# Reshaping a minibinder against a Bacteroidota plasmid stabilization protein

The starting design is a helical minibinder of 94 residues that lays its first and fourth helices against a largely helical face of the target, a plasmid stabilization protein from Bacteroidota.

Target sequence: MQIEVYSSFVRDSKKLPATIKVDIAEAISLMQTAKTFSDIPRVKAMQGGKKAKNAYRMRIADYRICFFFRNENIELVRVLPRKEVYKVFP

Starting design: DEVEEFLESLAEALFRELRRRGNSPEVRAKVAKLEREAEKIYEKIKSGGEVSDEDMEEAFESAAEEVGDEVDEMLYMALFNIFRIFFRAARKQQ

Predicted starting complex, target first:
Amino acid sequence: MQIEVYSSFVRDSKKLPATIKVDIAEAISLMQTAKTFSDIPRVKAMQGGKKAKNAYRMRIADYRICFFFRNENIELVRVLPRKEVYKVFP
Amino acid sequence: DEVEEFLESLAEALFRELRRRGNSPEVRAKVAKLEREAEKIYEKIKSGGEVSDEDMEEAFESAAEEVGDEVDEMLYMALFNIFRIFFRAARKQQ
């Protein structure tokens, strides 16, 4: 899978603990090597109608990688504590 | 740029974890060798040098073979894939 990294994702990542950064790197590797979208583990679709179209989250400990999957590409948008996701993403 | 800084931060976290999981002088020496090889690739990309996907695969596969089963293969693959993203981002800005 092709991956695009948004500036917002970079900003979220700067303040994260080293152990979470390792988990993020492993998650990115899983996304890149997956042959189909359904092969990516720990992913759930976001709820919310049209705004949530193509919007997903992947569980990383107490954080979530928030991304769009469209045009066969993964677009990394945010990485947030699980309690913050529904407030901001999509 | 922001993406480059992000990828560097991920690579640093991965090498720190690899060193932490190493519990013998031999494993630590193999991880240090892997880190030196990754630094060479990183410097080449930063200087605008040509690094093909094949060259990158060979470098990381060779380093992984050197370390063997003593360190988490998932961490090696994560490093490889982070450098692939970095290389694509650097070329896109050219």
């Amino acid at each position: 899978m092709q991956i695009e990294v948004y500036s917002s994702f970079v900003r979220d990542s700067k303040k994260l603990p080293a152990t979470i950064k390792v988990d993020i790197a492993e998650a990115i590797s899983l996304m890149q090597t997956a042959k189909t979208f359904s092969d990516i583990p720990r992913v759930k679709a976001m709820q919310g109608g049209k705004k949530a179209k193509n919007a997903y989250r992947m569980r990383i400990a107490d954080y979530r990688i928030c991304f769009f999957f469209r045009n066969e590409n993964i677009e990394l948008v945010r990485v947030l504590p699980r309690k913050e996701v529904y407030k901001v993403f999509p | 740029d922001e993406v480059e800084e992000f990828l560097e931060s991920l690579a640093e976290a991965l090498f720190r974890e690899l060193r932490r999981r190493g519990n013998s002088p031999e494993v630590r020496a193999k991880v240090a060798k892997l880190e030196r090889e990754a630094e060479k690739i990183y410097e080449k990309i930063k200087s605008g040098g040509e690094v093909s996907d094949e060259d990158m695969e060979e470098a990381f596969e060779s380093a992984a073979e050197e370390v063997g089963d003593e360190v988490d293969e998932m961490l090696y693959m994560a490093l490889f894939n982070i450098f692939r993203i970095f290389f694509r981002a650097a070329r896109k800005q050219q």

On binder helix 1, Phe6 fills a patch formed by target Val5, Phe9, Val10, Ser13 and Ile28, while Leu10 and Leu14 meet target Ala25. Binder Glu2, Glu5 and Ser9 make polar links to target Ser7, Lys14 and Lys21, respectively. Helix 4 follows the target from Ala25 to Gln32. Every structure and outcome here is a computer prediction, with nothing measured at the bench.

## Round 1: F6V/R84F

Against the target, the F6V/R84F form is predicted to perform worse than the starting design. Binder Phe6 had filled the patch around target Phe9, while Arg84 on helix 4 only grazed target Gln32. Valine may be too short for the patch, but the variant has no reliable pose and either change could be responsible.

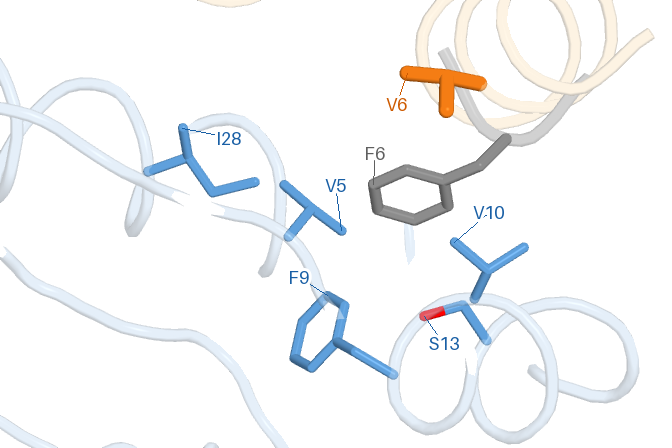
F6V laid onto the earlier pose, with the old side chain gray, the new one orange, and target Val5, Phe9, Val10, Ser13 and Ile28 blue. Dashes in these pictures mark polar contacts in a single prediction; a bond that most other predictions lack is treated as absent in the text.

## Round 2: I82F

Carrying I82F, the binder forms a weaker predicted interaction than the starting design. Ile82 on binder helix 4 had rested against target Ala25 and Ile28. The variant cannot be placed with confidence, perhaps because a rigid ring does not fit between the helices.

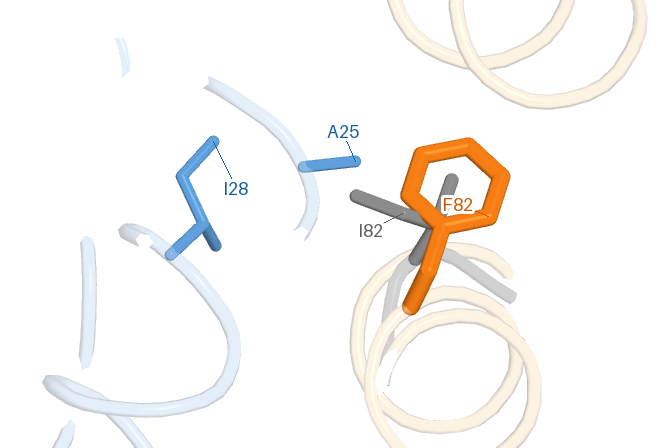
I82F beside target Ala25 and Ile28.

## Round 3: E17Y/A78F

E17Y/A78F is expected to hinder binding and is set aside. Binder Glu17 had touched target Val22, and Ala78 had sat against target Ala25 and Glu26. Added aromatic bulk may hold the helices apart, though no dependable pose supports this.

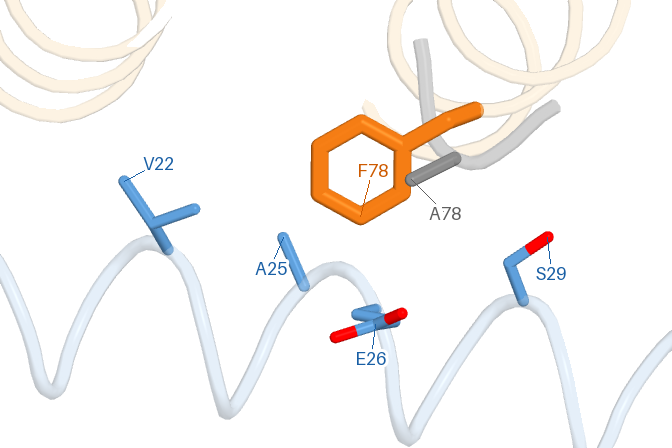
A78F with target Val22, Ala25, Glu26 and Ser29.

## Round 4: F6M

The computed effect of F6M on binding is neutral, so phenylalanine stays. Binder Met6 keeps contact with target Val5, Phe9, Val10 and Ser13 but loses Ile28. The patch appears to accept a flexible hydrophobic chain in place of a ring.

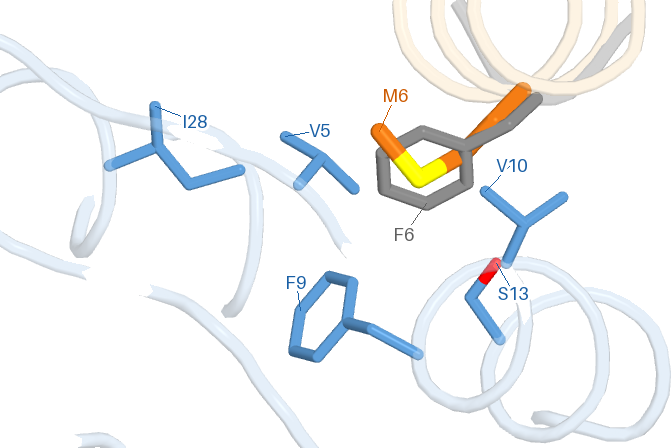
F6M among target Val5, Phe9, Val10, Ser13 and Ile28.

## Round 5: E5Q

The E5Q form is predicted to perform on a par with the starting design, which remains the best design so far. Neutral glutamine gives up the salt bridge from binder Glu5 to target Lys14, suggesting that this pairing contributes little here.

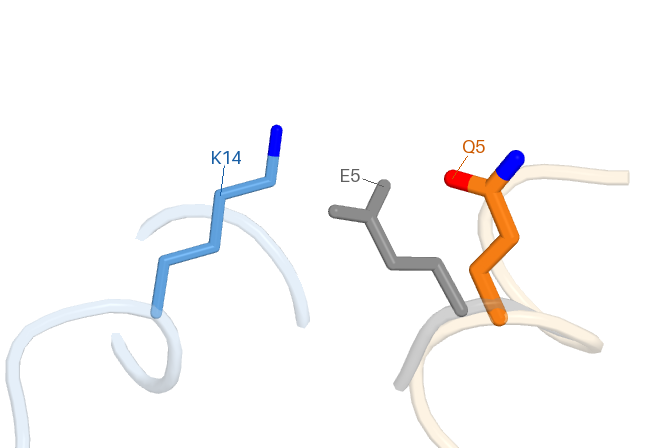
E5Q near target Lys14.

## Round 6: L10Q/M74K

With L10Q/M74K, the modelled interaction is weaker, and neither change is kept. Binder Leu10 had leaned on target Lys21 and Ala25, and Met74 on target Glu26. The new pose is uncertain. Burying a polar glutamine may be costly, but its effect cannot be separated from the lysine's.

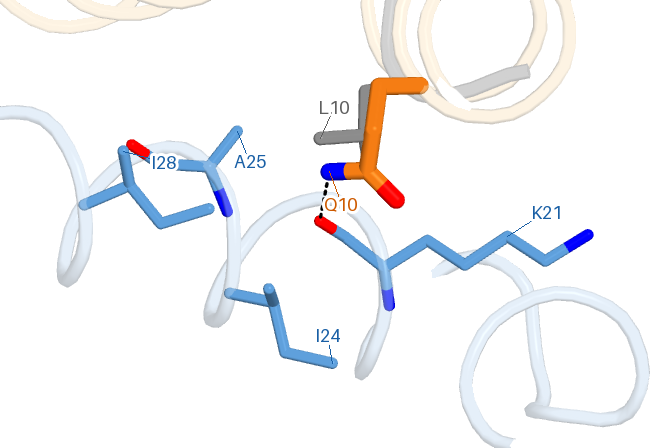
L10Q with target Lys21, Ile24, Ala25 and Ile28.

## Round 7: F80V

F80V is predicted to help binding greatly and becomes the best design so far. Neither side chain at this helix 4 position makes lasting contact with the target. Elsewhere, binder Ser9 loses its hydrogen bond to target Lys21, and Glu17 leaves target Val22. These losses do not explain the gain; the smaller residue may let the binder's helices settle differently.

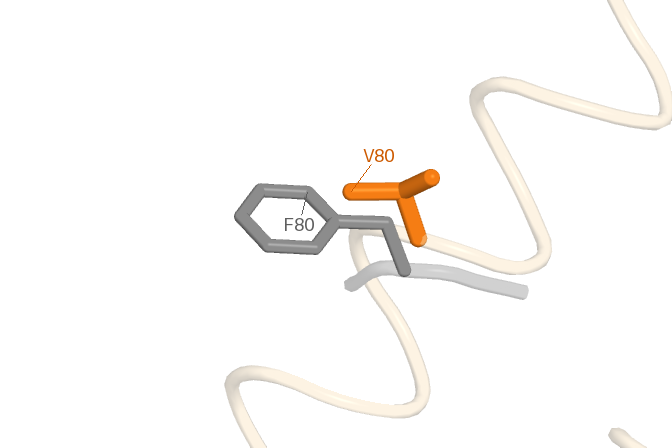
F80V, with no target residue close enough to draw.

## Round 8: N81W

The computed effect of N81W is strongly detrimental, so asparagine stays. Asn81 on binder helix 4 had hydrogen-bonded to target Ser29 and touched Gln32. Tryptophan replaces a compact amide with a large ring that probably cannot keep that fit, and no reliable pose emerges.

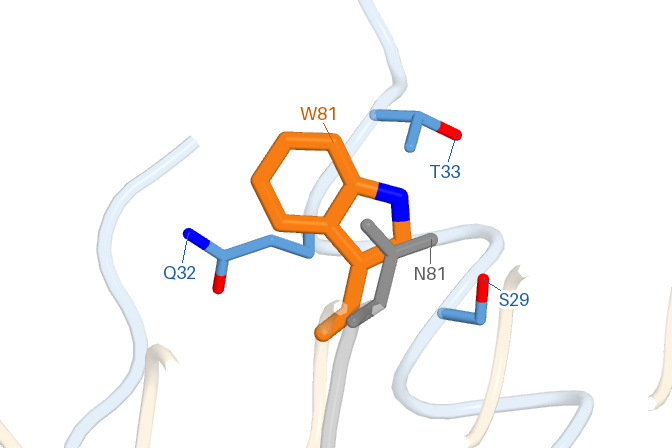
N81W beside target Ser29, Gln32 and Thr33.

## Round 9: E2A/F6Y

The E2A/F6Y form is predicted to perform far worse than the best design so far. Binder Glu2 had covered target Val10, beside Phe6 in its patch. The variant's placement is unresolved. Alanine may give up useful contact, or the tyrosine hydroxyl may sit poorly in mostly nonpolar surroundings.

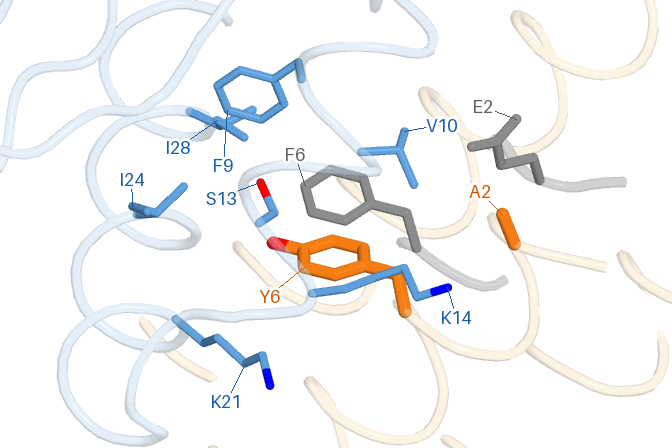
E2A/F6Y with target residues including Phe9, Val10, Ser13 and Ile28.

## Round 10: F6L/I85L

Carrying F6L/I85L, the binder forms a stronger predicted interaction, and both changes join F80V. Binder Leu6 holds target Phe9, Val10 and Ser13, ceding target Val5 to binder Val3, while binder Glu2 regains its hydrogen bond to target Ser7. On helix 4, Leu85 trades firm contact with target Gln32 for light touches on Ile3, Ile28 and Gln32. Helix 1 may seat better, but neither change can be credited alone.

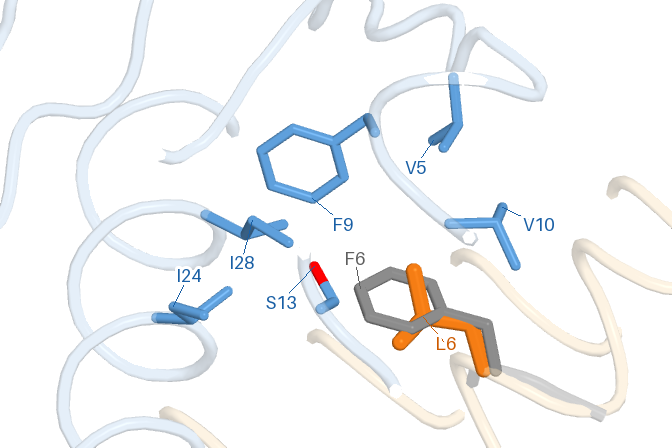
F6L among target Val5, Phe9, Val10, Ser13, Ile24 and Ile28.

## Round 11: E2L/A78R

E2L/A78R is expected to hinder binding severely and is dropped. Binder Leu2 still touches target Ser7 but loses the hydrogen bond. Binder Arg78 forms a salt bridge to target Glu26, which alanine had only skimmed, and Glu5 pairs with target Lys14. However, binder Leu6, Leu10 and Met74 lose target Ser13, Ala25 and Glu26, respectively. The new charge pairs apparently cannot offset the disturbed fit.

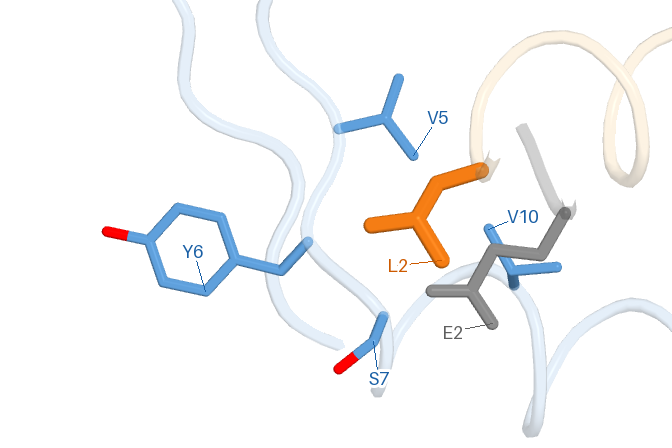
E2L near target Val5, Tyr6, Ser7 and Val10.

## Round 12: L10Y

The modelled effect of L10Y is strongly detrimental, so leucine stays. Binder Tyr10 keeps target Lys21 and Ile24 but leaves Ala25 and hydrogen-bonds to Ser13. Binder Glu2 and Val3 lose target Ser7 and Val5, while binder Ala13 and Glu17 gain target Ala18 and Val22. The larger residue seems to tip helix 1 away from its N-terminal contacts.

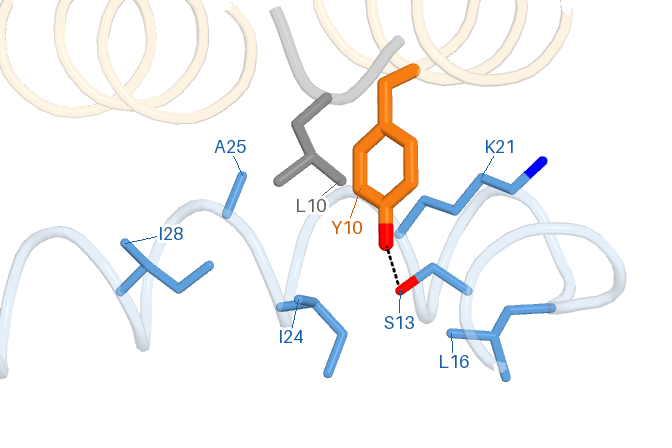
L10Y with target residues including Ser13, Lys21, Ile24 and Ala25.

## Round 13: E2Q/A78F

The E2Q/A78F form is predicted to perform worse than the best design so far. Binder Gln2 stays against target Ser7 and Val10 without the hydrogen bond, and Phe78 presses more fully on target Ala25 and Glu26. Binder Leu6 slips from target Val10 and Ser13 toward Val5, and Met74 leaves target Glu26. As in round 11, either the lost bond or bulk at binder position 78 could be responsible.

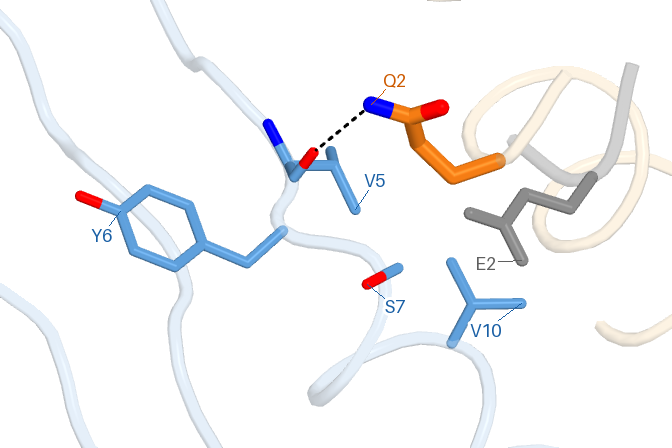
E2Q near target Val5, Tyr6, Ser7 and Val10.

## Round 14: S9E

With S9E, the modelled interaction is stronger, and the change is carried forward. Binder Ser9 had by now recovered its hydrogen bond to target Lys21. The longer, negatively charged glutamate forms salt bridges to both target Lys14 and Lys21, and binder Glu5 also engages Lys14. Matching this positive patch probably explains the gain.

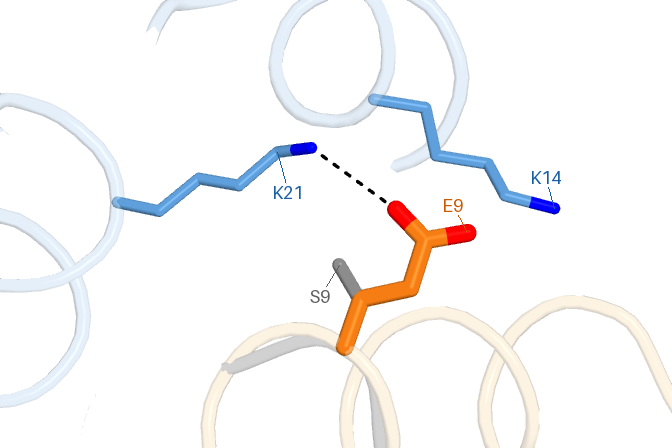
S9E with target Lys14 and Lys21.

## Round 15: L34A/M77A

L34A/M77A is predicted to help binding, and both changes are kept. Binder position 34, on helix 2, has no stable target contact in either form, and position 77, on helix 4, only brushes target Ser29 before and after. The contacts do not explain the improvement.

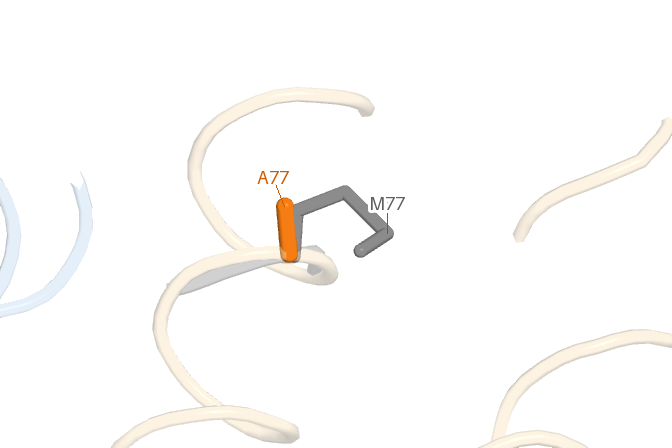
M77A, with no target residue within drawing range.

## Round 16: E70H

The computed effect of E70H is strongly detrimental, so glutamate stays. Neither residue at this helix 4 position holds on to the target, although binder Ala78 gains contact with target Glu26. Losing a negative charge may matter, but the contacts offer no clear cause.

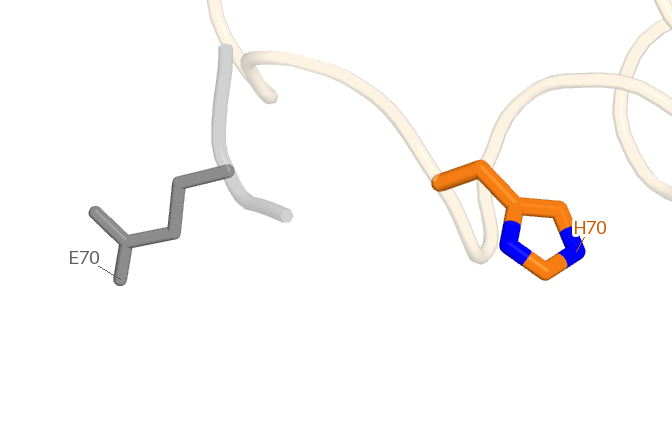
E70H, with the old binder laid onto the new pose and no target residue near enough to draw.

## Round 17: G22A

The G22A form is predicted to perform far worse than the best design so far. This binder loop position makes no lasting target contact either way, leaving the result unexplained at the interface. The turn may need backbone angles that glycine adopts more easily than alanine.

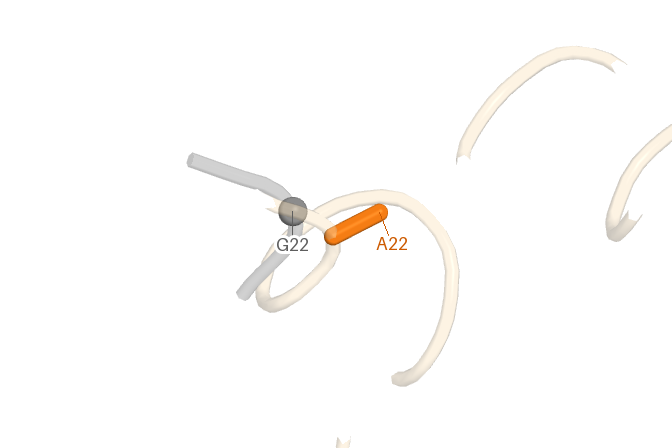
G22A, with no target residue close enough to show.

## Round 18: R16H

Carrying R16H, the binder forms a weaker predicted interaction, and arginine stays. Arg16 on binder helix 1 had grazed target Ala18, a contact histidine loses. So slight a touch is a thin explanation, and histidine's lower helix propensity may contribute.

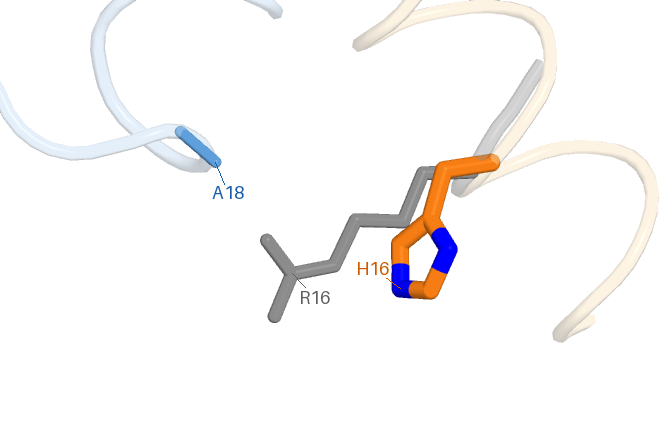
R16H near target Ala18.

## The resulting design

The best design overall comes from round 15 and carries F6L/S9E/L34A/M77A/F80V/I85L. It is predicted to bind far better than the start, with a confidently modelled interface.

Final design: DEVEELLEELAEALFRELRRRGNSPEVRAKVAKAEREAEKIYEKIKSGGEVSDEDMEEAFESAAEEVGDEVDEMLYAALVNIFRLFFRAARKQQ

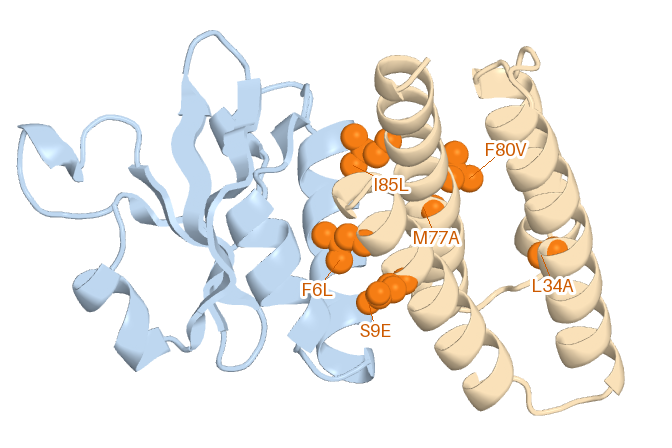
The whole final complex, with the target pale blue, the binder pale orange, and side chains that differ from the start as orange spheres.

## What this target wants from a binder

On binder helix 1, the predictions favor medium-sized hydrophobic residues bordered by acidic ones. Leu6 covers target Phe9, Val10 and Ser13, Leu10 meets target Lys21, Ile24 and Ala25, and Val3 and Leu14 extend the strip. Alongside, Glu9 bridges target Lys14 and Lys21, and Glu2 hydrogen-bonds to target Ser7. The charge of binder Glu5 appears dispensable, at least in the starting design.

On helix 4, they favor a compact amide, Asn81, against target Ser29 and Gln32, with hydrophobic Met74, Ile82 and Leu85 against target Glu26, Ala25 and Ile3, respectively. Binder residues with little or no target contact also count: the predictions prefer Val80, the Ala34/Ala77 pair, and keeping Arg16, Gly22 and Glu70.

They disfavor the aromatic replacements tried at binder positions 10, 81 and 82. Less certainly, because these changes come only in pairs, they also disfavor bulk at position 78, replacing Glu2, glutamine at position 10, and valine or tyrosine at position 6.